Q: A valine on a helix of the target lies in the middle of this site, ringed by binder side chains. The target is a KTSC domain-containing protein from Morganellaceae, and the design is a 94-residue minibinder.

Target: MFKHHVNSPNIYTIGYDNETKVLEINFISNRTIKYINVPLINYQRLTVAKDKEHYIEKYINNKYLKIKDC

Starting binder: SLSTWEKVLLRARELLTPIHKRELPDDDFEVSKDGAMNYFRINFAMLGIKSEEARAYFVVYNLYMIEFPGLSEKEVEEKTKKTFAKALGEVLNQ

The predicted pose of the binder on its target:
């Protein structure tokens, strides 16, 4: 899984595995959320979006099953 | 002088200009310039994009993805293939 730092108020890293289609959000609070079956284009748009939290809320959070690991 | 792939990218951008005017962003999808630069390095490594041709194709894909946020993944792929093929054909046929 590729992880990278982002400049966001609440998000520390975003990770994505193109083989498994798993999107991972690591929050500054040390919470982690994984979304499954996320198309590559949604990850790509998320990483370039100005407001990443808004993008997740509008296009990710209600469309893809999430798994909380913490 | 410009490489073949630099010429292809310039031509692809010219081809996108009329299409861009048909579709305005509907919401707050704006691009972070800092994120965009790191984005290409991450995606080239993650997807194994190594050749200049594959990298140029991915740049055209990214132009459609960003400038036309209403397009589905299939629509972005279809437009990218057509635009890239047209631009490459024109550059090679000079």
């Amino acid at each position: 899984m590729f992880k990278h730092h982002v400049n966001s108020p609440n998000i520390y890293t975003i990770g994505y595995d193109n083989e498994t289609k798993v999107l991972e959000i690591n929050f500054i609070s040390n919470r982690t959320i994984k979304y499954i079956n996320v198309p590559l284009i949604n990850y790509q748009r998320l990483t370039v979006a100005k407001d990443k939290e808004h993008y997740i809320e509008k296009y990710i959070n209600n469309k893809y099953l999430k798994i909380k690991d913490c | 002088s410009l490489s073949t792939w630099e010429k292809v990218l310039l031509r692809a951008r010219e081809l996108l200009t009329p299409i861009h005017k048909r579709e305005l962003p509907d919401d707050d999808f704006e691009v972070s310039k800092d994120g965009a630069m790191n984005y290409f390095r991450i995606n080239f490594a993650m997807l194994g994009i190594k050749s200049e041709e594959a990298r140029a194709y991915f740049v055209v894909y990214n132009l459609y993805m960003i400038e036309f946020p209403g397009l589905s993944e299939k629509e972005v792929e279809e437009k990218t293939k057509k635009t890239f093929a047209k631009a490459l054909g024109e550059v090679l046929n000079q």

How should I read the trials?

A: Each tests a set of swaps in the binder against the template, the best design so far. All structures and binding effects here come from computation, not measurement.

Q: Could I42L+M65K cost the binder some of its grip?

A: Yes, the predicted grip loosens. Binder I42 rests on target F2 and H4, and binder M65 on target I41, Q44, R45 and the central valine, V48. The variant has no reliable placement. Lysine may be repelled by target R45, but neither swap is tested alone.

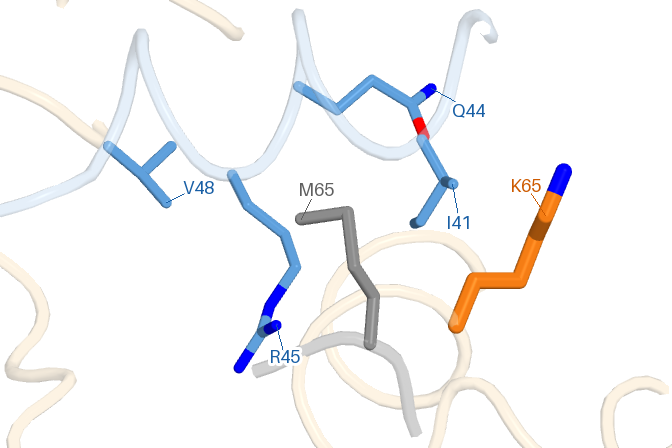
M65K is shown with the old side chain gray, the new one orange, and target I41, Q44, R45 and V48 blue. Throughout, dashed lines are the polar contacts of just the one model drawn; the text goes by what most predictions agree on, which may be fewer bonds.

Q: Which direction does binding move with F58T+P69E?

A: Downward, in the prediction. Binder F58 only grazes target Q44, and binder P69 target R45. Such light contacts hardly explain why the pose becomes uncertain.

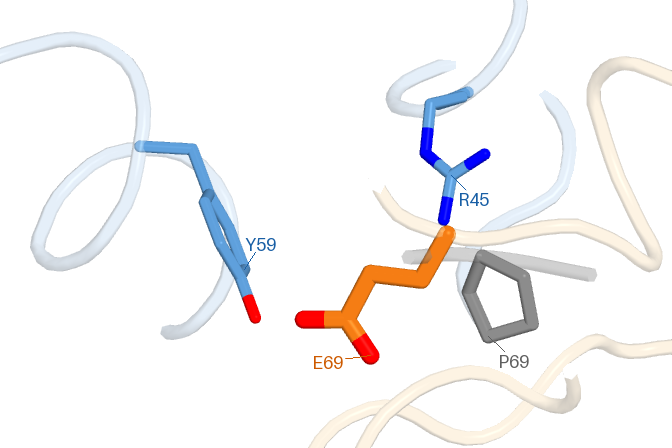
P69E is shown with target R45 and Y59.

Q: Do you expect I19L+M65P+L88Y to push affinity up or down?

A: Far up, as modelled, and this becomes the template. Binder positions 19 and 88 make no lasting target contact, and P65 merely brushes target I41. The pose shifts: binder D27 gains a salt bridge to target R45, while binder Y39 and I66 reach target T47 and Q44, respectively. Binder A45 leaves target F2, and binder M46 leaves target Y16 and Y43. The new seating may explain the gain, though no single swap can claim it.

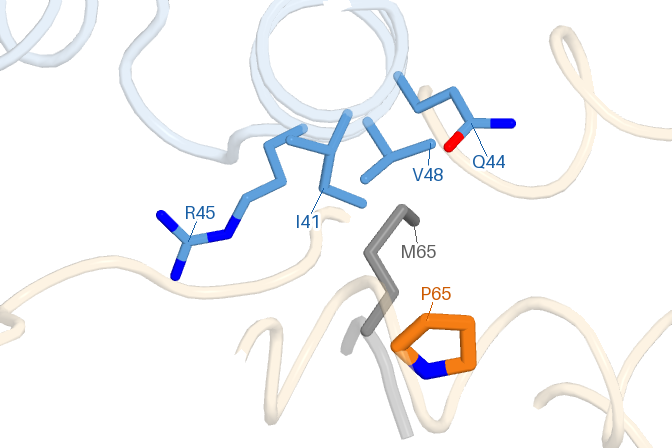
M65P is shown with target I41, Q44, R45 and V48.

Q: True or false: relative to the template, D26E+D28P+E67I would favor binding.

A: False; it is predicted to disfavor binding strongly, with no dependable pose. Binder D28 hydrogen-bonds to target H54 and Y59 and pairs with target K58, which the binder's D26 backbone also engages. Proline cannot replace that carboxylate, a plausible cost. Binder E67 only skims target R45.

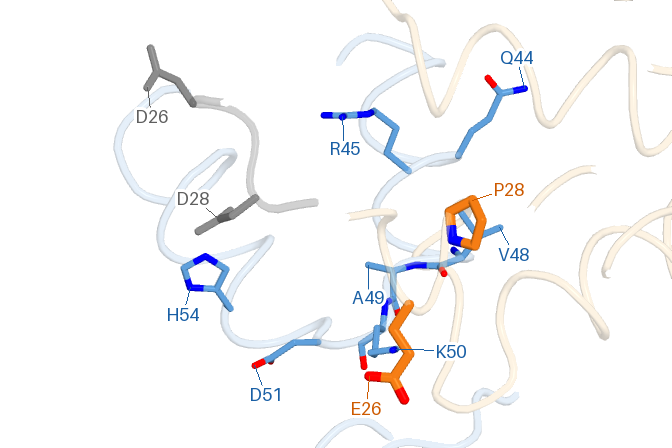
D28P and D26E are overlaid on the earlier pose, with target residues including R45, K50 and H54.

Q: Does G35S+M46K+E53K weaken the interaction?

A: Yes, the computed interaction weakens greatly, and the placement is uncertain. In the template, G35 lightly touches target T47 and V48, binder M46 lies against target F2, and binder E53 has no steady partner. These contacts single out no culprit.

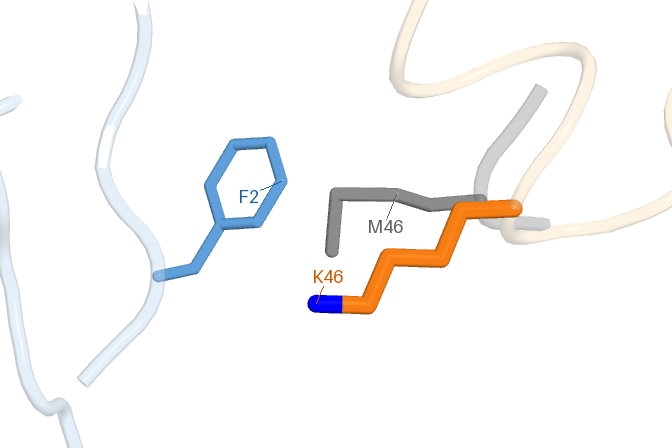
M46K is overlaid on the earlier pose beside target F2.

Q: Is the E53K+A85K+A87L variant a stronger binder?

A: No, it is predicted to be much weaker, without a trustworthy pose. None of these positions steadily touches the target, so contacts cannot explain it. E53K recurs from the previous trial, which makes the charge reversal a suspect.

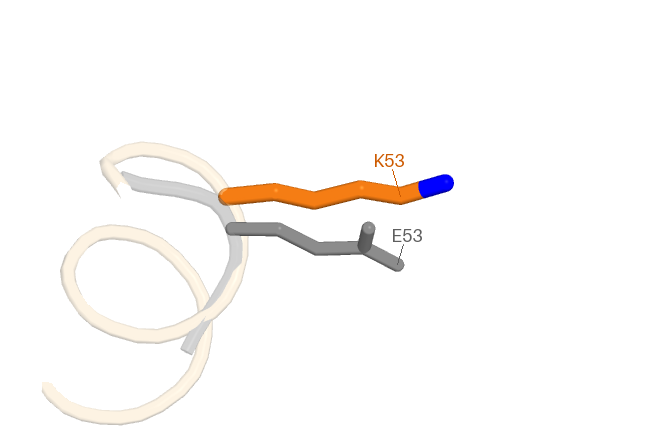
E53K is overlaid on the earlier pose, with no target residue near enough to draw.

Q: Could R13V+E30F+E67L cost the binder some grip?

A: Yes, the modelled grip loosens sharply, leaving no clear pose. Binder E30 holds target K50 through a backbone hydrogen bond and a salt bridge, and phenylalanine cannot supply the charge. That may outweigh removing binder R13's like charge near the same lysine.

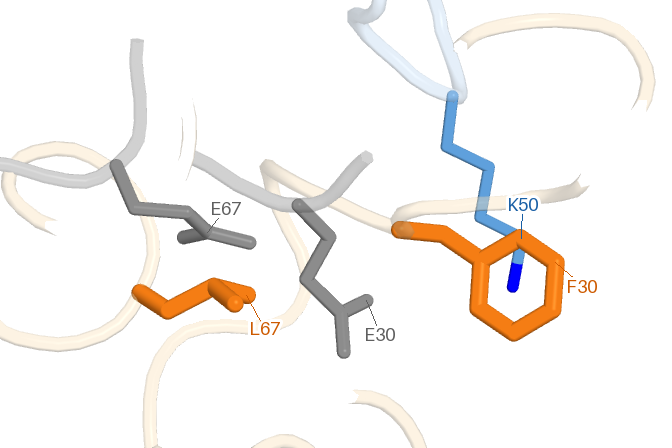
E30F and E67L are shown with target K50.

Q: Which way does binding move with F29E+D34S+Y39I?

A: Steeply downward, by prediction, and the pose is unresolved. Binder F29 nestles among target R45, V48, A49 and Y55. Binder Y39 covers target Q44, T47 and V48 and hydrogen-bonds to that glutamine. Losing both rings probably matters more than changing binder D34, which has no steady contact.

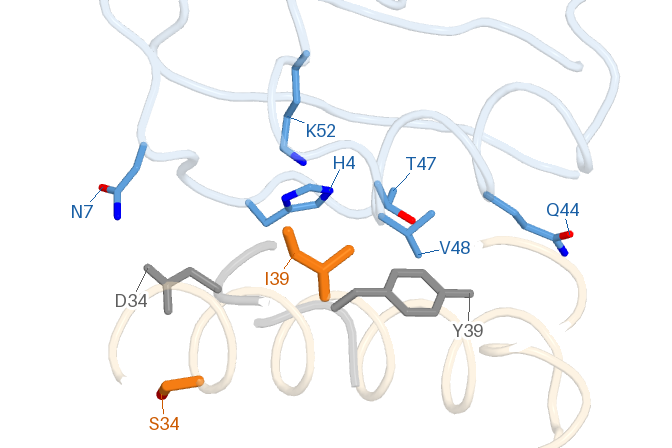
Y39I and D34S are shown with target residues including Q44, T47 and V48.

Q: In your view, does D27E+V31R+I66V push affinity up or down?

A: Predicted affinity goes far down, with no reliable pose. Binder D27 bonds to target R45 and Y59, while binder V31 and I66 both lean on target V48. Arginine brings charge to that nonpolar patch and valine has less reach, so either could hurt, as could the longer acid.

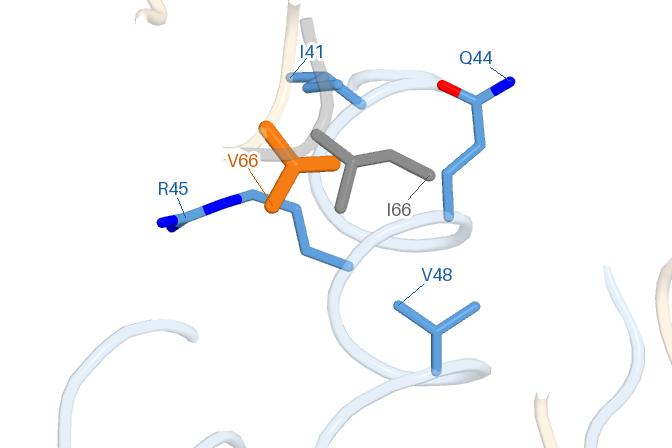
I66V is overlaid on the earlier pose with target I41, Q44, R45 and V48.

Q: True or false: G35D+R55K would favor binding.

A: True, as computed, and both swaps enter the template. Where glycine barely reaches the target, binder D35 sits against target V48 and forms a salt bridge with target K52. Binder position 55 has no steady contact either way, so the new charge pair is the likelier cause, though it is not isolated.

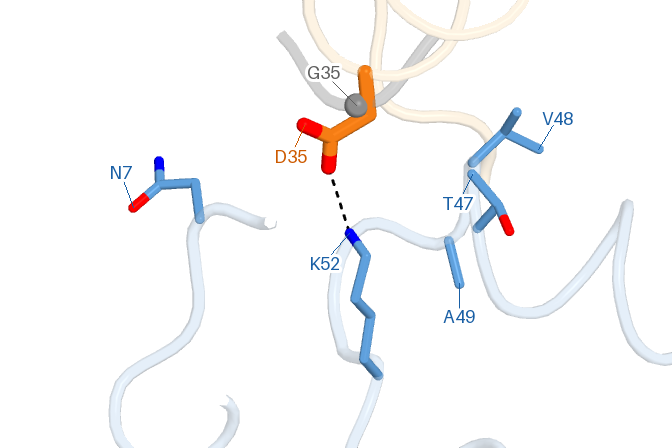
G35D is shown with target N7, T47, V48, A49 and K52.

Q: Does D28F+E67D weaken the interaction?

A: Yes, the predicted interaction weakens severely, and no pose is convincing. Phenylalanine can make neither binder D28's hydrogen bond to target H54 nor its salt bridge to target K58. That seems costlier than shortening binder E67, which hardly meets target R45.

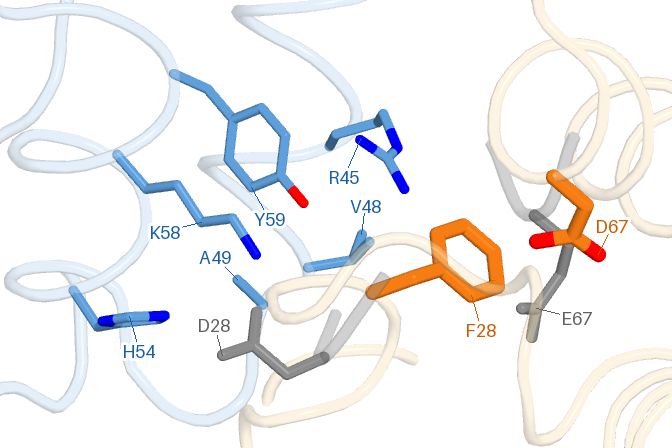
D28F and E67D are overlaid on the earlier pose, with target residues including R45, H54 and K58.

Q: Is the M46I+P65L+I66Y variant a stronger binder?

A: No, it is expected to be far weaker, and its placement is unclear. Binder I66 fits against target Q44, R45 and V48, where tyrosine may be too bulky. Replacing binder P65 could also alter the seating, and M46I changes the side chain meeting target F2.

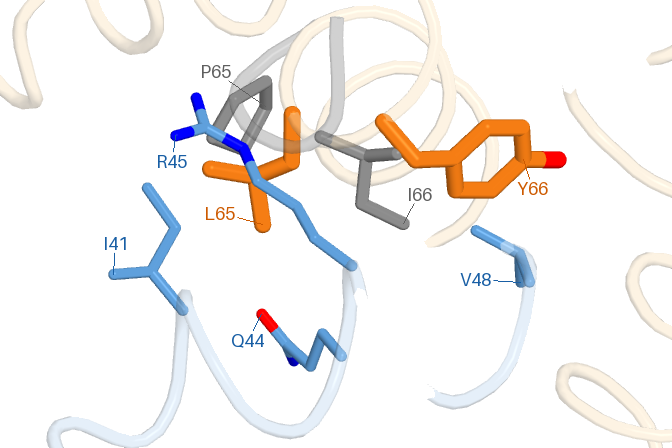
I66Y and P65L are shown with target I41, Q44, R45 and V48.

Q: Could V31M+Y39T loosen the binder's grip?

A: Yes, the predicted grip loosens a great deal. Binder M31 still meets target V48, but binder T39 gives up target Q44 and hydrogen-bonds to target T47 instead. Binder I66 loses target V48, and the binder's D26 backbone loses target K58. New contacts with target Y16, N18 and I41 apparently do not compensate.

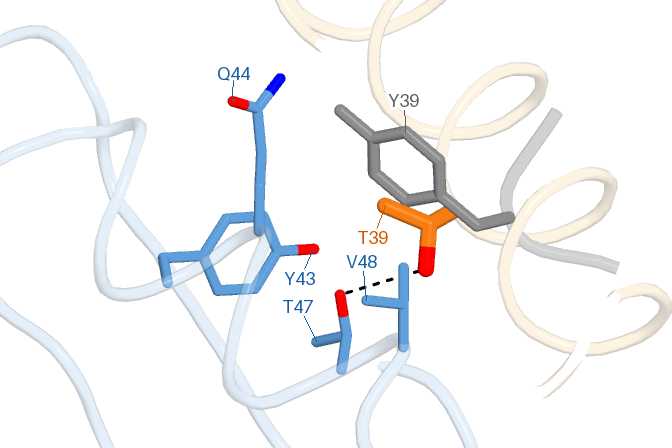
Y39T is shown with target Y43, Q44, T47 and V48.

Q: Which direction does binding take with D27W+A36W+Y39L?

A: Far downward, as modelled. Binder W27 lies on target R45 but lacks the salt bridge and the bond to target Y59. Binder L39 keeps its packing without the hydrogen bond to target Q44. Binder W36 stays on target V48, while binder I66 loses that contact and its backbone bond to target R45. The lost polar bonds may outweigh gains elsewhere, such as binder N43 bonding to target Q44.

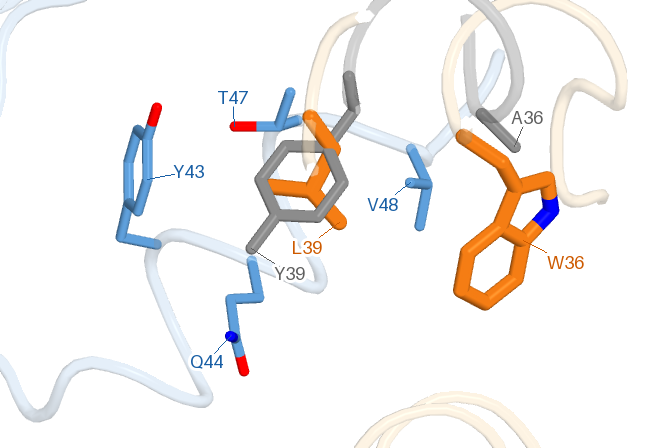
Y39L and A36W are shown with target Y43, Q44, T47 and V48.

Q: Would you say R13Y+M46K+A87L pushes affinity up or down?

A: Up, in the prediction, and this becomes the template. Binder Y13 just brushes target K50, binder K46 touches target F2 less than methionine does, and binder L87 has no steady contact, so the contacts leave the gain unexplained. M46K and A87L each appear earlier in a losing set with E53K, which adds to the suspicion of that swap without proving it.

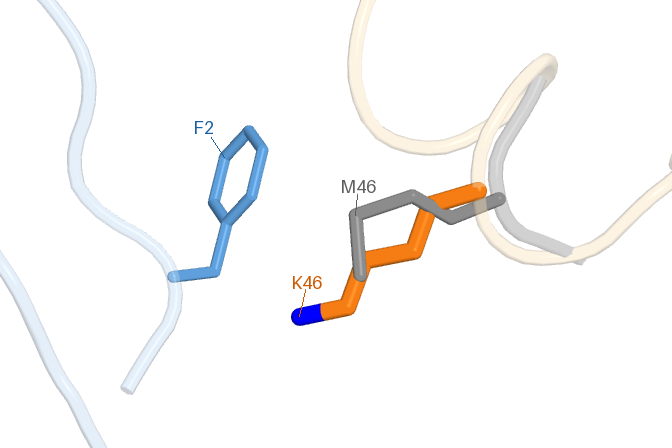
M46K is shown with target F2.

Q: True or false: D27I+F29W+E67Y would favor binding over the template.

A: False; it is predicted to disfavor binding. Binder W29 keeps the ring's contacts and adds a hydrogen bond to the backbone of target R45. However, binder I27 loses the bonds to target R45 and Y59, binder N62 loses target Q44, and binder I66 leaves target V48. Binder Y67 has no steady partner. The missing aspartate is a plausible cause.

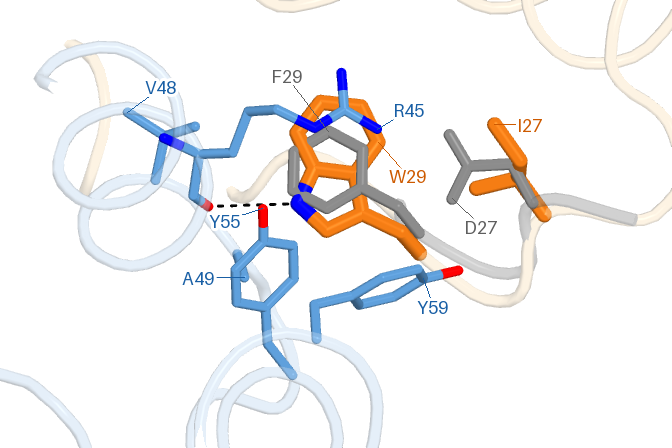
F29W and D27I are shown with target R45, V48, A49, Y55 and Y59.

Q: Which design comes out best overall?

A: The one carrying I19L+M65P+L88Y, G35D+R55K and R13Y+M46K+A87L. It is predicted to bind far better than the start, with a confidently modelled interface.

Final binder: SLSTWEKVLLRAYELLTPLHKRELPDDDFEVSKDDAMNYFRINFAKLGIKSEEAKAYFVVYNLYPIEFPGLSEKEVEEKTKKTFAKLYGEVLNQ

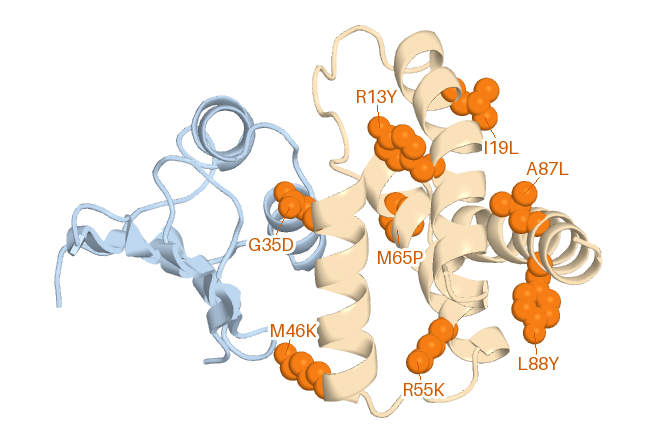
The whole final complex shows the target in pale blue and the binder in pale orange, with side chains that differ from the start as orange spheres.

Q: What does this target want from a binder?

A: The predictions favor a snug nonpolar center bordered by acids. Binder V31, A36, Y39 and I66 surround target V48, with the tyrosine also hydrogen-bonding to target Q44. An aromatic ring at binder position 29 lies against target R45, A49 and Y55, and binder I42 covers target F2 and H4. The backbones of binder E30 and S32 pair with those of target K50 and V48. Around this center, binder D27, D28, E30 and D35 meet target R45, K58, K50 and K52, respectively.

The predictions also favor the pose that arrives with the set containing M65P. They disfavor sets that remove those acids, replace binder Y39, resize binder V31 or I66, or include E53K. Because every trial changes several residues, each preference is an inference from combined swaps.